A mostly helical protein surface, with oily side chains scattered among charged and polar ones, sets a binder an awkward chemical problem. Covering the hydrocarbon is favorable, but any charged group stripped of water along the way needs a new partner. The site considered here, on the ribosomal subunit interface protein from Candidatus Doudnabacteria (possibly a single domain of it), posed that problem to a 112-residue nanobody. Every structure and every effect on binding described here was computed, and none was measured.

Target sequence: MNITIKTTNFKLTNAIREYVENKLKSLYRHSGKLQIARIELEFLETKHTGEKYRAEATVDAPHAVYRAESTMTDLYASIDTLIPKIVTQIEKNKEKSVSKNRKAQRELKAQQ

Starting nanobody: EVQLVESGGGLVQAGGSLRLSCVASGITISGETLAWYRQPPGNERDWVATIRPDGTQYADSVKGRFTVSRDNAKNTLYLQMNSLEPEDTATYYCWDNDNLIWGQGTLVTVSS

Predicted starting complex, target first:
């Protein structure tokens, strides 16, 4: 899986890079069909929001694109919350695929 | 097979308390990073709390009211919810951040 990480308003350290890459490796093991993951991390500081970290993921698969966004006061919490959102989308897609296969098999048998 | 099973949800009056349990099987939770999420009716799943080997973190909306903990002997994650508000009404989900596994959810309804 090809991984790109972009940071805005703070430095991408080796620790942050390794944390993101390890989480995406775990996600790849969960679904072996993922091709590209684009991660954006942004430090936000405004009068209205205070200090927060926005994390966004776009994950490409052969027939799907999964997207997740989270904004928390802690960078690692923002990264952590992306993964379960992506897993939920992947699992929904798998459920659709299983239902379609069962229906196609029944229709094929009915024609024979 | 790794499985997470939530329980302890129900109907409670505003200002009341409730303790949720998440029993794990197929893994030992000591050393895991575990989390609670909640899905209000008609909304996305939102992060509530995380417990790591080295600490805990809470969403701002629950700080001071909710406490996440674990009992390694019972292989169980807990969420103690105090001073409940109608806005806490949701299906609560346990998440294993290392194995990328959701529980089935337990419904909490807070009435005014």
């Amino acid at each position: 899986m090809n991984i790109t990480i972009k940071t805005t308003n703070f430095k991408l350290t080796n620790a942050i890079r390794e944390y993101v890459e390890n989480k995406l490796k775990s996600l790849y093991r969960h679904s072996g069909k993922l091709q590209i993951a684009r991660i954006e991390l942004e430090f936000l500081e405004t009068k209205h929001t205070g200090e927060k970290y926005r994390a966004e993921a776009t994950v490409d698969a052969p027939h799907a694109v999964y997207r997740a966004e989270s904004t928390m006061t802690d960078l690692y919490a923002s990264i952590d919350t992306l993964i379960p959102k992506i897993v939920t989308q992947i699992e929904k897609n798998k459920e659709k695929s299983v239902s379609k296969n069962r229906k196609a098999q029944r229709e094929l048998k009915a024609q024979q | 097979e790794v499985q997470l099973v939530e329980s302890g949800g129900g109907l409670v009056q505003a200002g009341g308390s409730l303790r949720l349990s998440c029993v794990a099987s197929g893994i030992t939770i000591s050393g895991e990073t575990l989390a609670w999420y909640r899905q209000p009716p008609g909304n996305e799943r939102d992060w509530v709390a995380t417990i790591r080997p080295d600490g805990t973190q809470y969403a701002d909306s629950v700080k001071g009211r909710f406490t996440v903990s674990r009992d390694n002997a019972k292989n169980t994650l807990y969420l103690q919810m105090n001073s409940l508000e109608p806005e806490d009404t949701a299906t609560y989900y346990c998440w294993d951040n290392d194995n990328l596994i959701w529980g089935q959810g337990t419904l909490v309804t807070v009435s005014s």

Residues are numbered sequentially along each chain, not by an antibody scheme. In the starting model, the nanobody's Trp95, in CDR3, lay against the target's Ile83, Pro84 and Val87, while Leu100 of the same loop met Ser26, His30 and Ile83. Arg52, in CDR2, formed a salt bridge with the target's Asp80. The framework also took part: Tyr37 and Trp102 rested on the target's Pro84, Trp102 was hydrogen-bonded to Thr88, and Trp47 covered Met72 and Thr81. Each step tested one mutation against the working design, meaning the best sequence up to that point.

The first step, L100W in CDR3, left predicted binding essentially unchanged. The tryptophan kept the leucine's contacts with the target's Ser26, His30 and Ile83 and also reached Leu27 and Val87. Elsewhere, the binder's Thr33 and Asp98 engaged the target's Lys23 and Asn97 settled against Ile83, while Trp102 lost its hydrogen bond to Thr88. There seemed to be room for a large ring, but the longer list of contacts brought no net gain, and the leucine stayed.

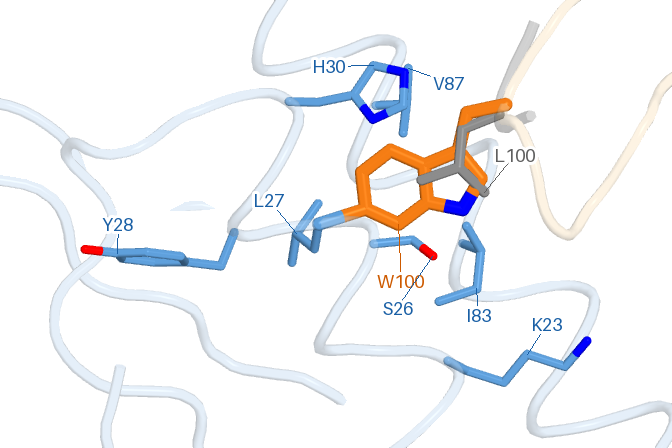
L100W is shown with the old side chain in gray, the new one in orange and target residues in blue, including Ser26, Leu27, His30, Ile83 and Val87. In every panel, a dashed line is a polar contact in that particular model; the text follows the consensus of the predictions, so the two can differ.

With D98E, also in CDR3, the prediction again came out about level. Neither the aspartate nor the longer glutamate held a lasting contact with the target, although the binder's neighboring Asn97 picked up a hydrogen bond to the target's Lys23. The mutation preserved the negative charge and added only a methylene group, which may be why it mattered so little. It was not carried forward.

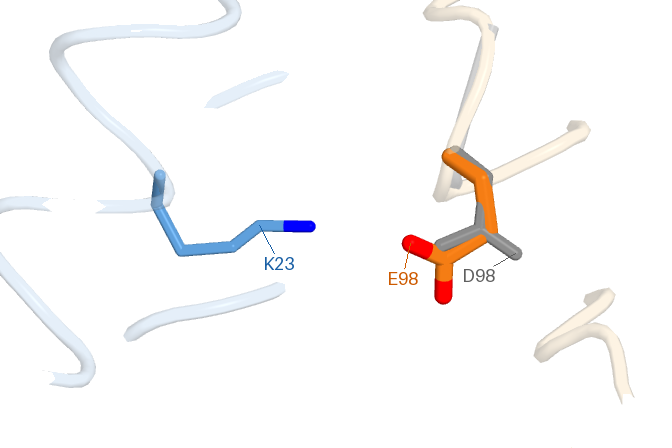
D98E is shown near the target's Lys23.

W95V underperformed badly in silico. The CDR3 tryptophan had spread across the target's Ile83, Pro84 and Val87, and with valine in its place the nanobody could no longer be positioned reliably on the target. Valine is hydrophobic too, so oiliness alone was evidently insufficient. The likely loss was the broad, flat indole ring, which suits stacking against a proline and covers far more surface.

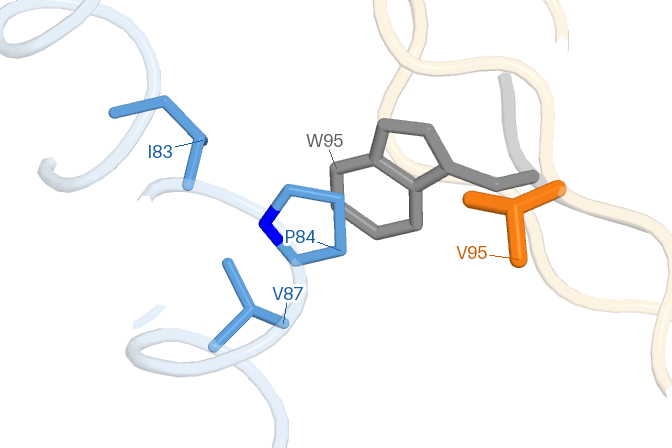
W95V is shown beside Ile83, Pro84 and Val87 of the target.

The N97W variant was predicted to bind much more weakly. The asparagine, in CDR3, had only grazed the target's Lys23 and Asp80, and the tryptophan gave no trustworthy model of the complex. A light contact need not mean spare room: a bulky ring here may have crowded the interface or cut those charged groups off from water.

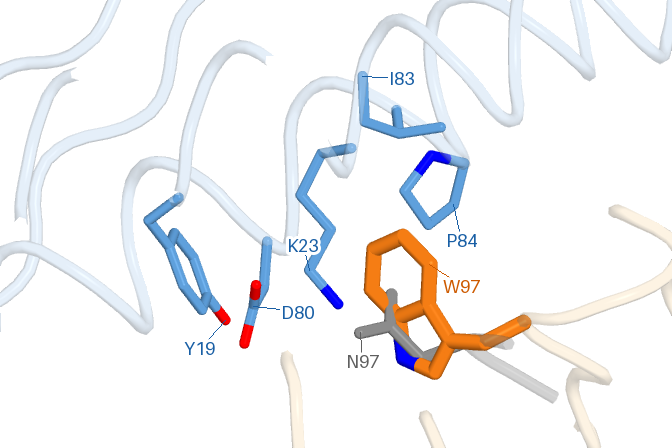
N97W is shown among the target's Tyr19, Lys23, Asp80, Ile83 and Pro84.

D98W came out behind in the prediction. Like the aspartate it replaced, the tryptophan made no persistent contact with the target, and the binder's Asn97 gained the same hydrogen bond to Lys23 seen with D98E. The contacts therefore did not explain the decline. Since glutamate had been tolerated, one possibility was that a negative charge in this part of the loop helped near the target's lysine.

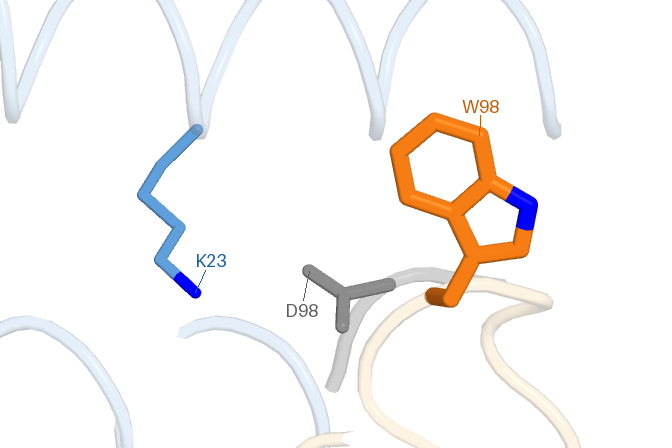
D98W is shown with Lys23 of the target.

Predicted binding was sharply reduced by L100K. The leucine had sat against the target's Ser26, His30 and Ile83, whereas the lysine variant had no dependable binding mode. Lysine offers a stretch of hydrocarbon but ends in a charge, which was probably costly to bury in this partly nonpolar spot. The working design remained the starting sequence.

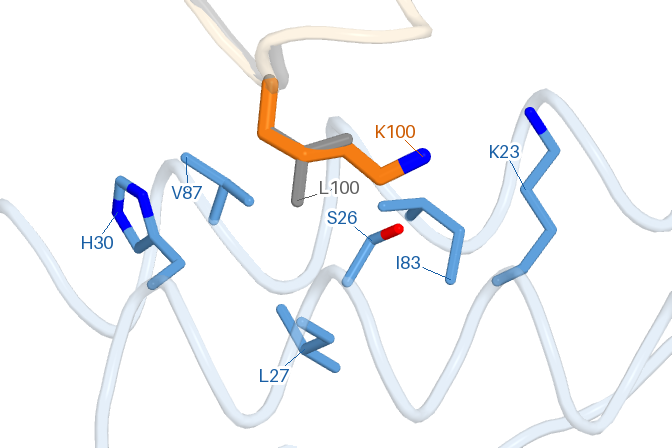
L100K is overlaid on the earlier design's pose, among the target's Lys23, Ser26, Leu27, His30, Ile83 and Val87.

L100I outperformed the working design by a wide margin in silico. The isoleucine still touched the target's Ser26 and His30, but it met Val87 where the leucine had met Ile83. Changes also appeared farther away. The binder's Thr33 gained a hydrogen bond to the target's Lys23, and Arg52 came to lie against Tyr19 and Tyr76, while Trp95 gave up Val87 and Trp102 lost its bond to Thr88. Leucine and isoleucine are isomers, so the gain presumably came from shape: branching closer to the backbone may have let the whole nanobody seat a little differently. This variant became the working design.

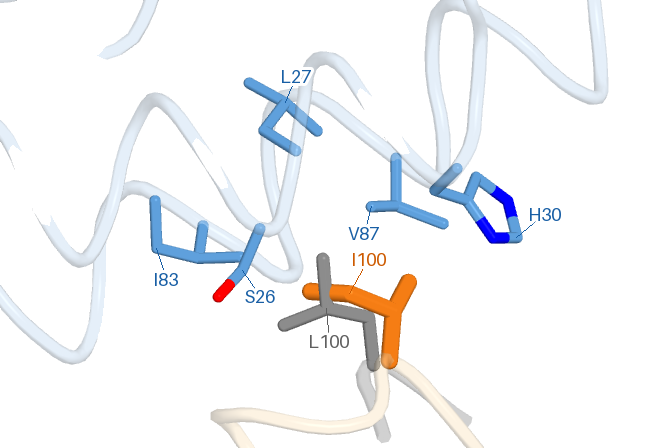
L100I is shown against Ser26, Leu27, His30, Ile83 and Val87 of the target.

Made on that new background, I100S was far inferior by the score. The serine stayed against the target's Ser26, hydrogen-bonded to it and made a backbone hydrogen bond with His30, but it no longer reached Val87. The binder's Trp95 regained Ile83 and Val87, and Asn99 formed a backbone hydrogen bond with the target's Arg29. In CDR2, however, Arg52 came away from the target's Tyr19 and Tyr76, and Gln57 from Ala77. New hydrogen bonds apparently could not make up for the missing nonpolar bulk and the seating that went with it.

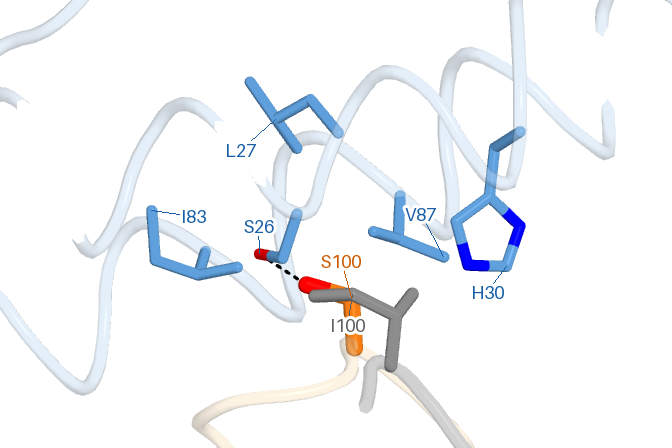
I100S is shown with the target's Ser26, Leu27, His30, Ile83 and Val87.

The next step, N97K, fell far behind in the prediction. In the working design the asparagine rested against the target's Ile83, and the lysine variant could not be docked with any certainty. A longer, positively charged side chain would have been poorly matched to that isoleucine and might have been repelled by the target's Lys23. As with the earlier tryptophan, size alone could also have been the trouble.

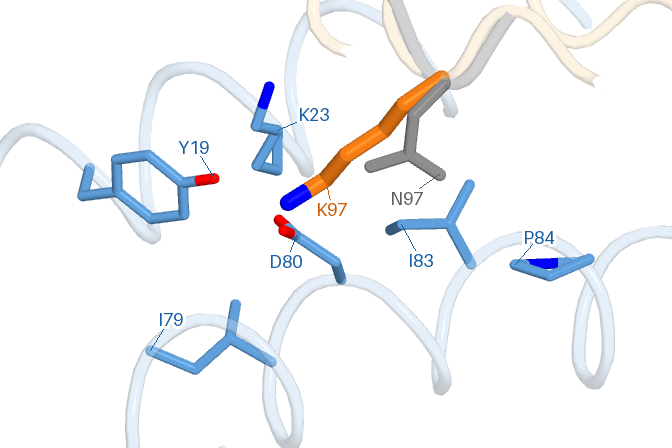
N97K is superimposed on the earlier design's pose, with the target's Tyr19, Lys23, Asp80 and Ile83 around it.

T33Y, in CDR1, greatly reduced predicted binding. The threonine had been hydrogen-bonded to the target's Lys23, and no convincing complex emerged with tyrosine. Both residues carry a hydroxyl, but tyrosine holds it at the far end of a rigid ring, so it probably overshot the lysine and took up space that the interface could not spare.

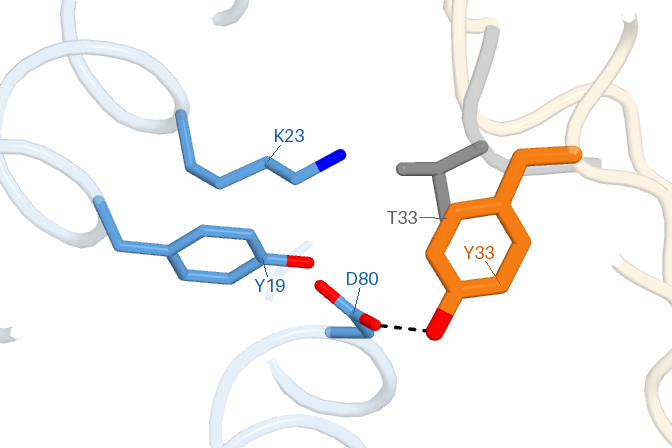
T33Y is shown near Tyr19, Lys23 and Asp80 of the target.

For W95D, the prediction was much weaker binding. By this stage the tryptophan's contact had narrowed to the target's Pro84, yet replacing it with aspartate left the binding mode unresolved. A small carboxylate is a poor cover for a proline ring. Together with W95V, this suggested that the position needed a large nonpolar face, even when it touched little of the target.

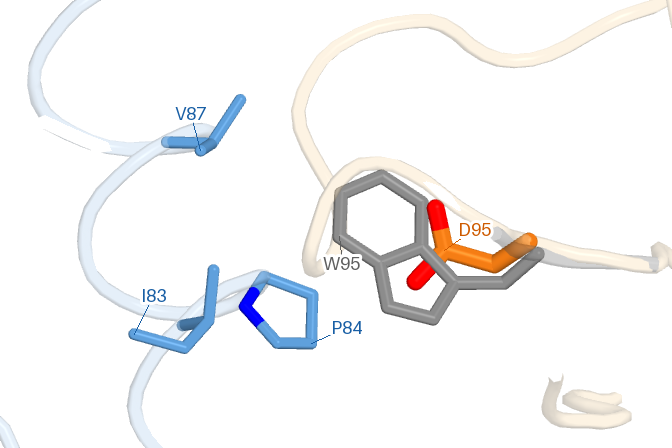
W95D is laid over the earlier design's pose, beside the target's Ile83, Pro84 and Val87.

I100N heavily underperformed the working design in silico. The isoleucine had fitted against the target's Ser26, His30 and Val87, while the asparagine produced no reliable arrangement of the two proteins. Asparagine is not much smaller, which pointed to polarity as the problem. That reading fitted the whole series at this position, where leucine, tryptophan and isoleucine were accommodated and lysine, serine and asparagine fared poorly.

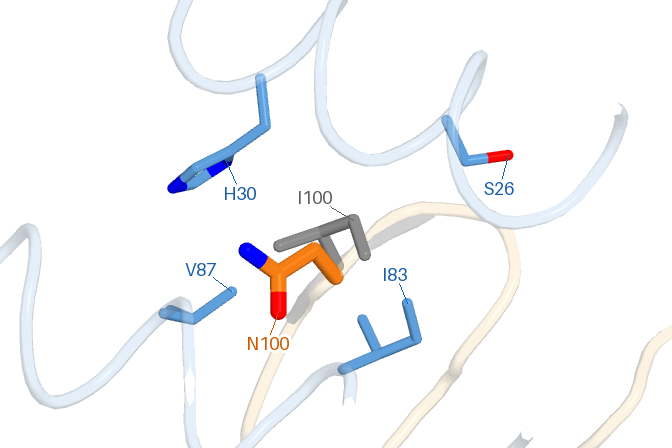
I100N is placed on the earlier design's pose, with Ser26, His30, Ile83 and Val87 of the target.

N97W was then tried with Ile100 in place, and it proved far inferior by the score. The asparagine's contact with the target's Ile83 might have seemed an opening for a hydrophobic ring, but once more the model could not settle on a complex. The same result on both backgrounds strengthened the inference that this position had little room.

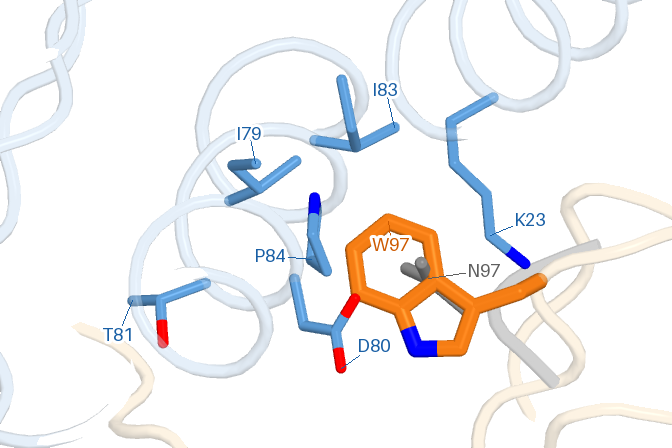
N97W is shown among the target's Lys23, Ile79, Asp80, Thr81, Ile83 and Pro84.

With R52I, in CDR2, the nanobody was predicted to bind far more weakly. The arginine had lain against the target's Tyr19 and Tyr76 while forming salt bridges with Asp74 and Asp80, and the isoleucine variant yielded no credible placement. Arginine suits such a pocket because its long chain and flat, charged tip can serve aromatic rings and carboxylates together. Isoleucine presumably lacked both the reach and the charge.

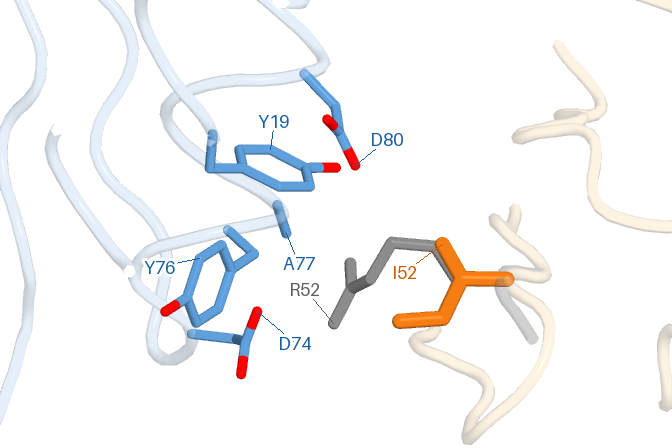
R52I is overlaid on the earlier design's pose, facing the target's Tyr19, Asp74, Tyr76, Ala77 and Asp80.

D98I came out a long way behind in the prediction. In the working design, unlike the starting one, the aspartate formed a salt bridge with the target's Lys23 and a backbone hydrogen bond with Ser26. Isoleucine kept the backbone bond but could not pair with the lysine. The binder's Thr33 also lost its bond to Lys23, and Asn97 left Ile83, so the salt bridge may have been steadying the contacts around it.

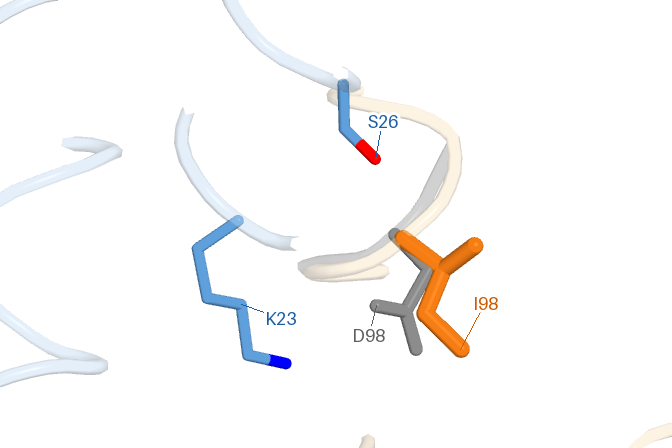
D98I is shown with Lys23 and Ser26 of the target.

Predicted binding dropped steeply with R52E. The arginine's salt bridges and its contacts with the target's Tyr19 and Tyr76 gave way to a complex too uncertain to interpret. Glutamate would have faced the target's Asp74 and Asp80 with a like charge. Because neutral isoleucine had also done badly, losing the arginine was probably damaging even without that repulsion.

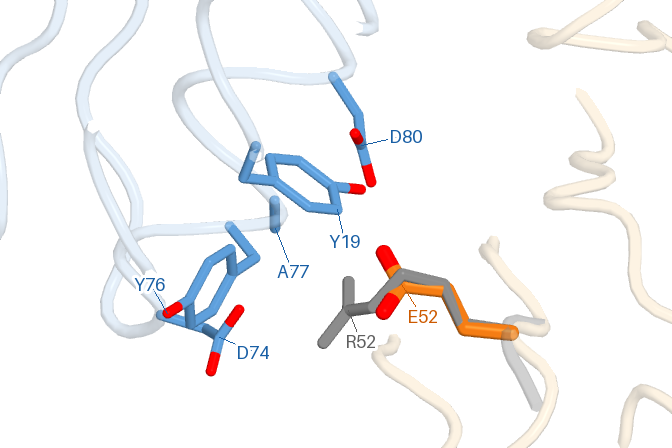
R52E is superimposed on the earlier design's pose, near the target's Tyr19, Asp74, Tyr76, Ala77 and Asp80.

D98N was markedly inferior by the score. Where the aspartate had bonded to the target's Lys23 and Ser26, the asparagine only brushed them. The binder's Arg52 lost Tyr19 and Asn97 lost Ile83, although Trp95 regained contact with Ile83. Asparagine has nearly the shape of aspartate without its charge, making this the clearest sign that the charge mattered. It also agreed with the earlier steps, in which glutamate was the only replacement that cost nothing.

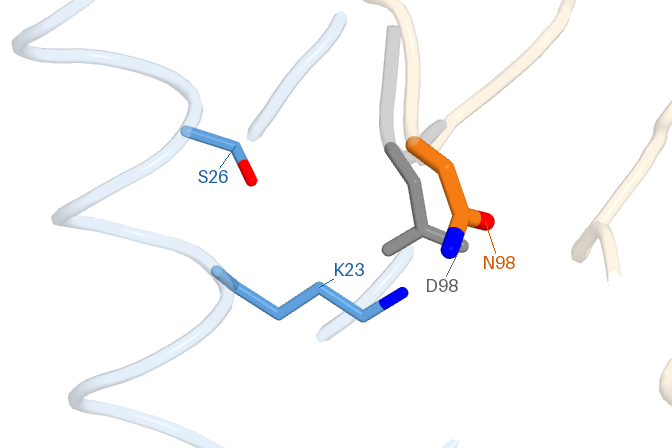
D98N is shown beside the target's Lys23 and Ser26.

Q57N, in CDR2, came out ahead in the prediction. Glutamine and asparagine both lay against the target's Asp74 and Ala77, so the contacts did not account for the improvement. The shorter side chain keeps the amide and has less flexibility to lose on binding, which may have helped. The mutation was carried into the working design.

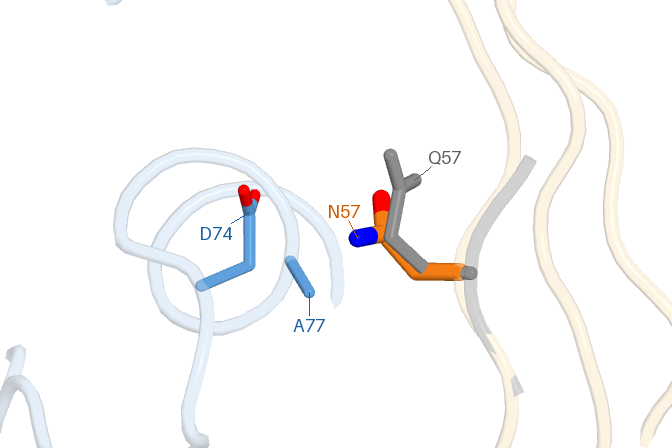
Q57N is shown against Asp74 and Ala77 of the target.

The best design overall thus differed from the start by L100I and Q57N. It was predicted to bind far more tightly than the starting nanobody, and its interface was modelled with confidence.

Final nanobody: EVQLVESGGGLVQAGGSLRLSCVASGITISGETLAWYRQPPGNERDWVATIRPDGTNYADSVKGRFTVSRDNAKNTLYLQMNSLEPEDTATYYCWDNDNIIWGQGTLVTVSS

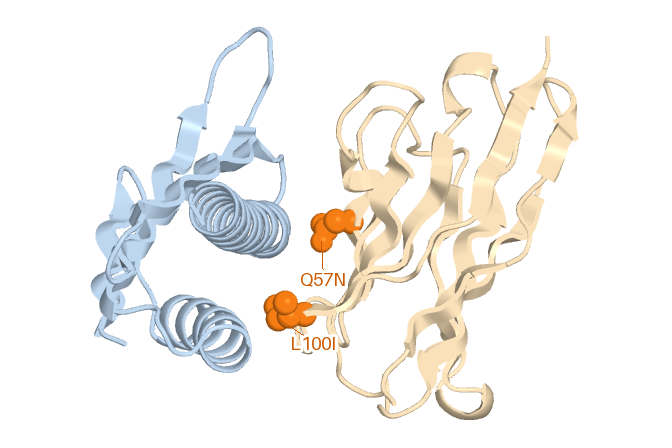
The whole final complex is shown with the target in pale blue, the binder in pale orange and the side chains that differ from the start as orange spheres.

For this target, the predictions favored a nonpolar core flanked by matched charges. In the core, they favored the binder's Trp95 over the target's Pro84 and an isoleucine at position 100 against His30 and Val87. The framework residues Tyr37, Trp47 and Trp102 supported that core in the model but were never varied. On the flanks, the favored residues were Arg52, facing the target's Asp74, Asp80 and Tyr19, and a negative charge at position 98, paired with Lys23. Compact polar side chains were preferred in the remaining positions tested: Thr33 at the target's Lys23, Asn97 beside Ile83, and Asn57 against Asp74 and Ala77. The predictions argued against shrinking Trp95, putting a polar or charged residue at 100, removing the charge at 52 or 98, and adding bulk at 33 or 97. The changes they rewarded were small adjustments of shape that kept a side chain's chemistry intact.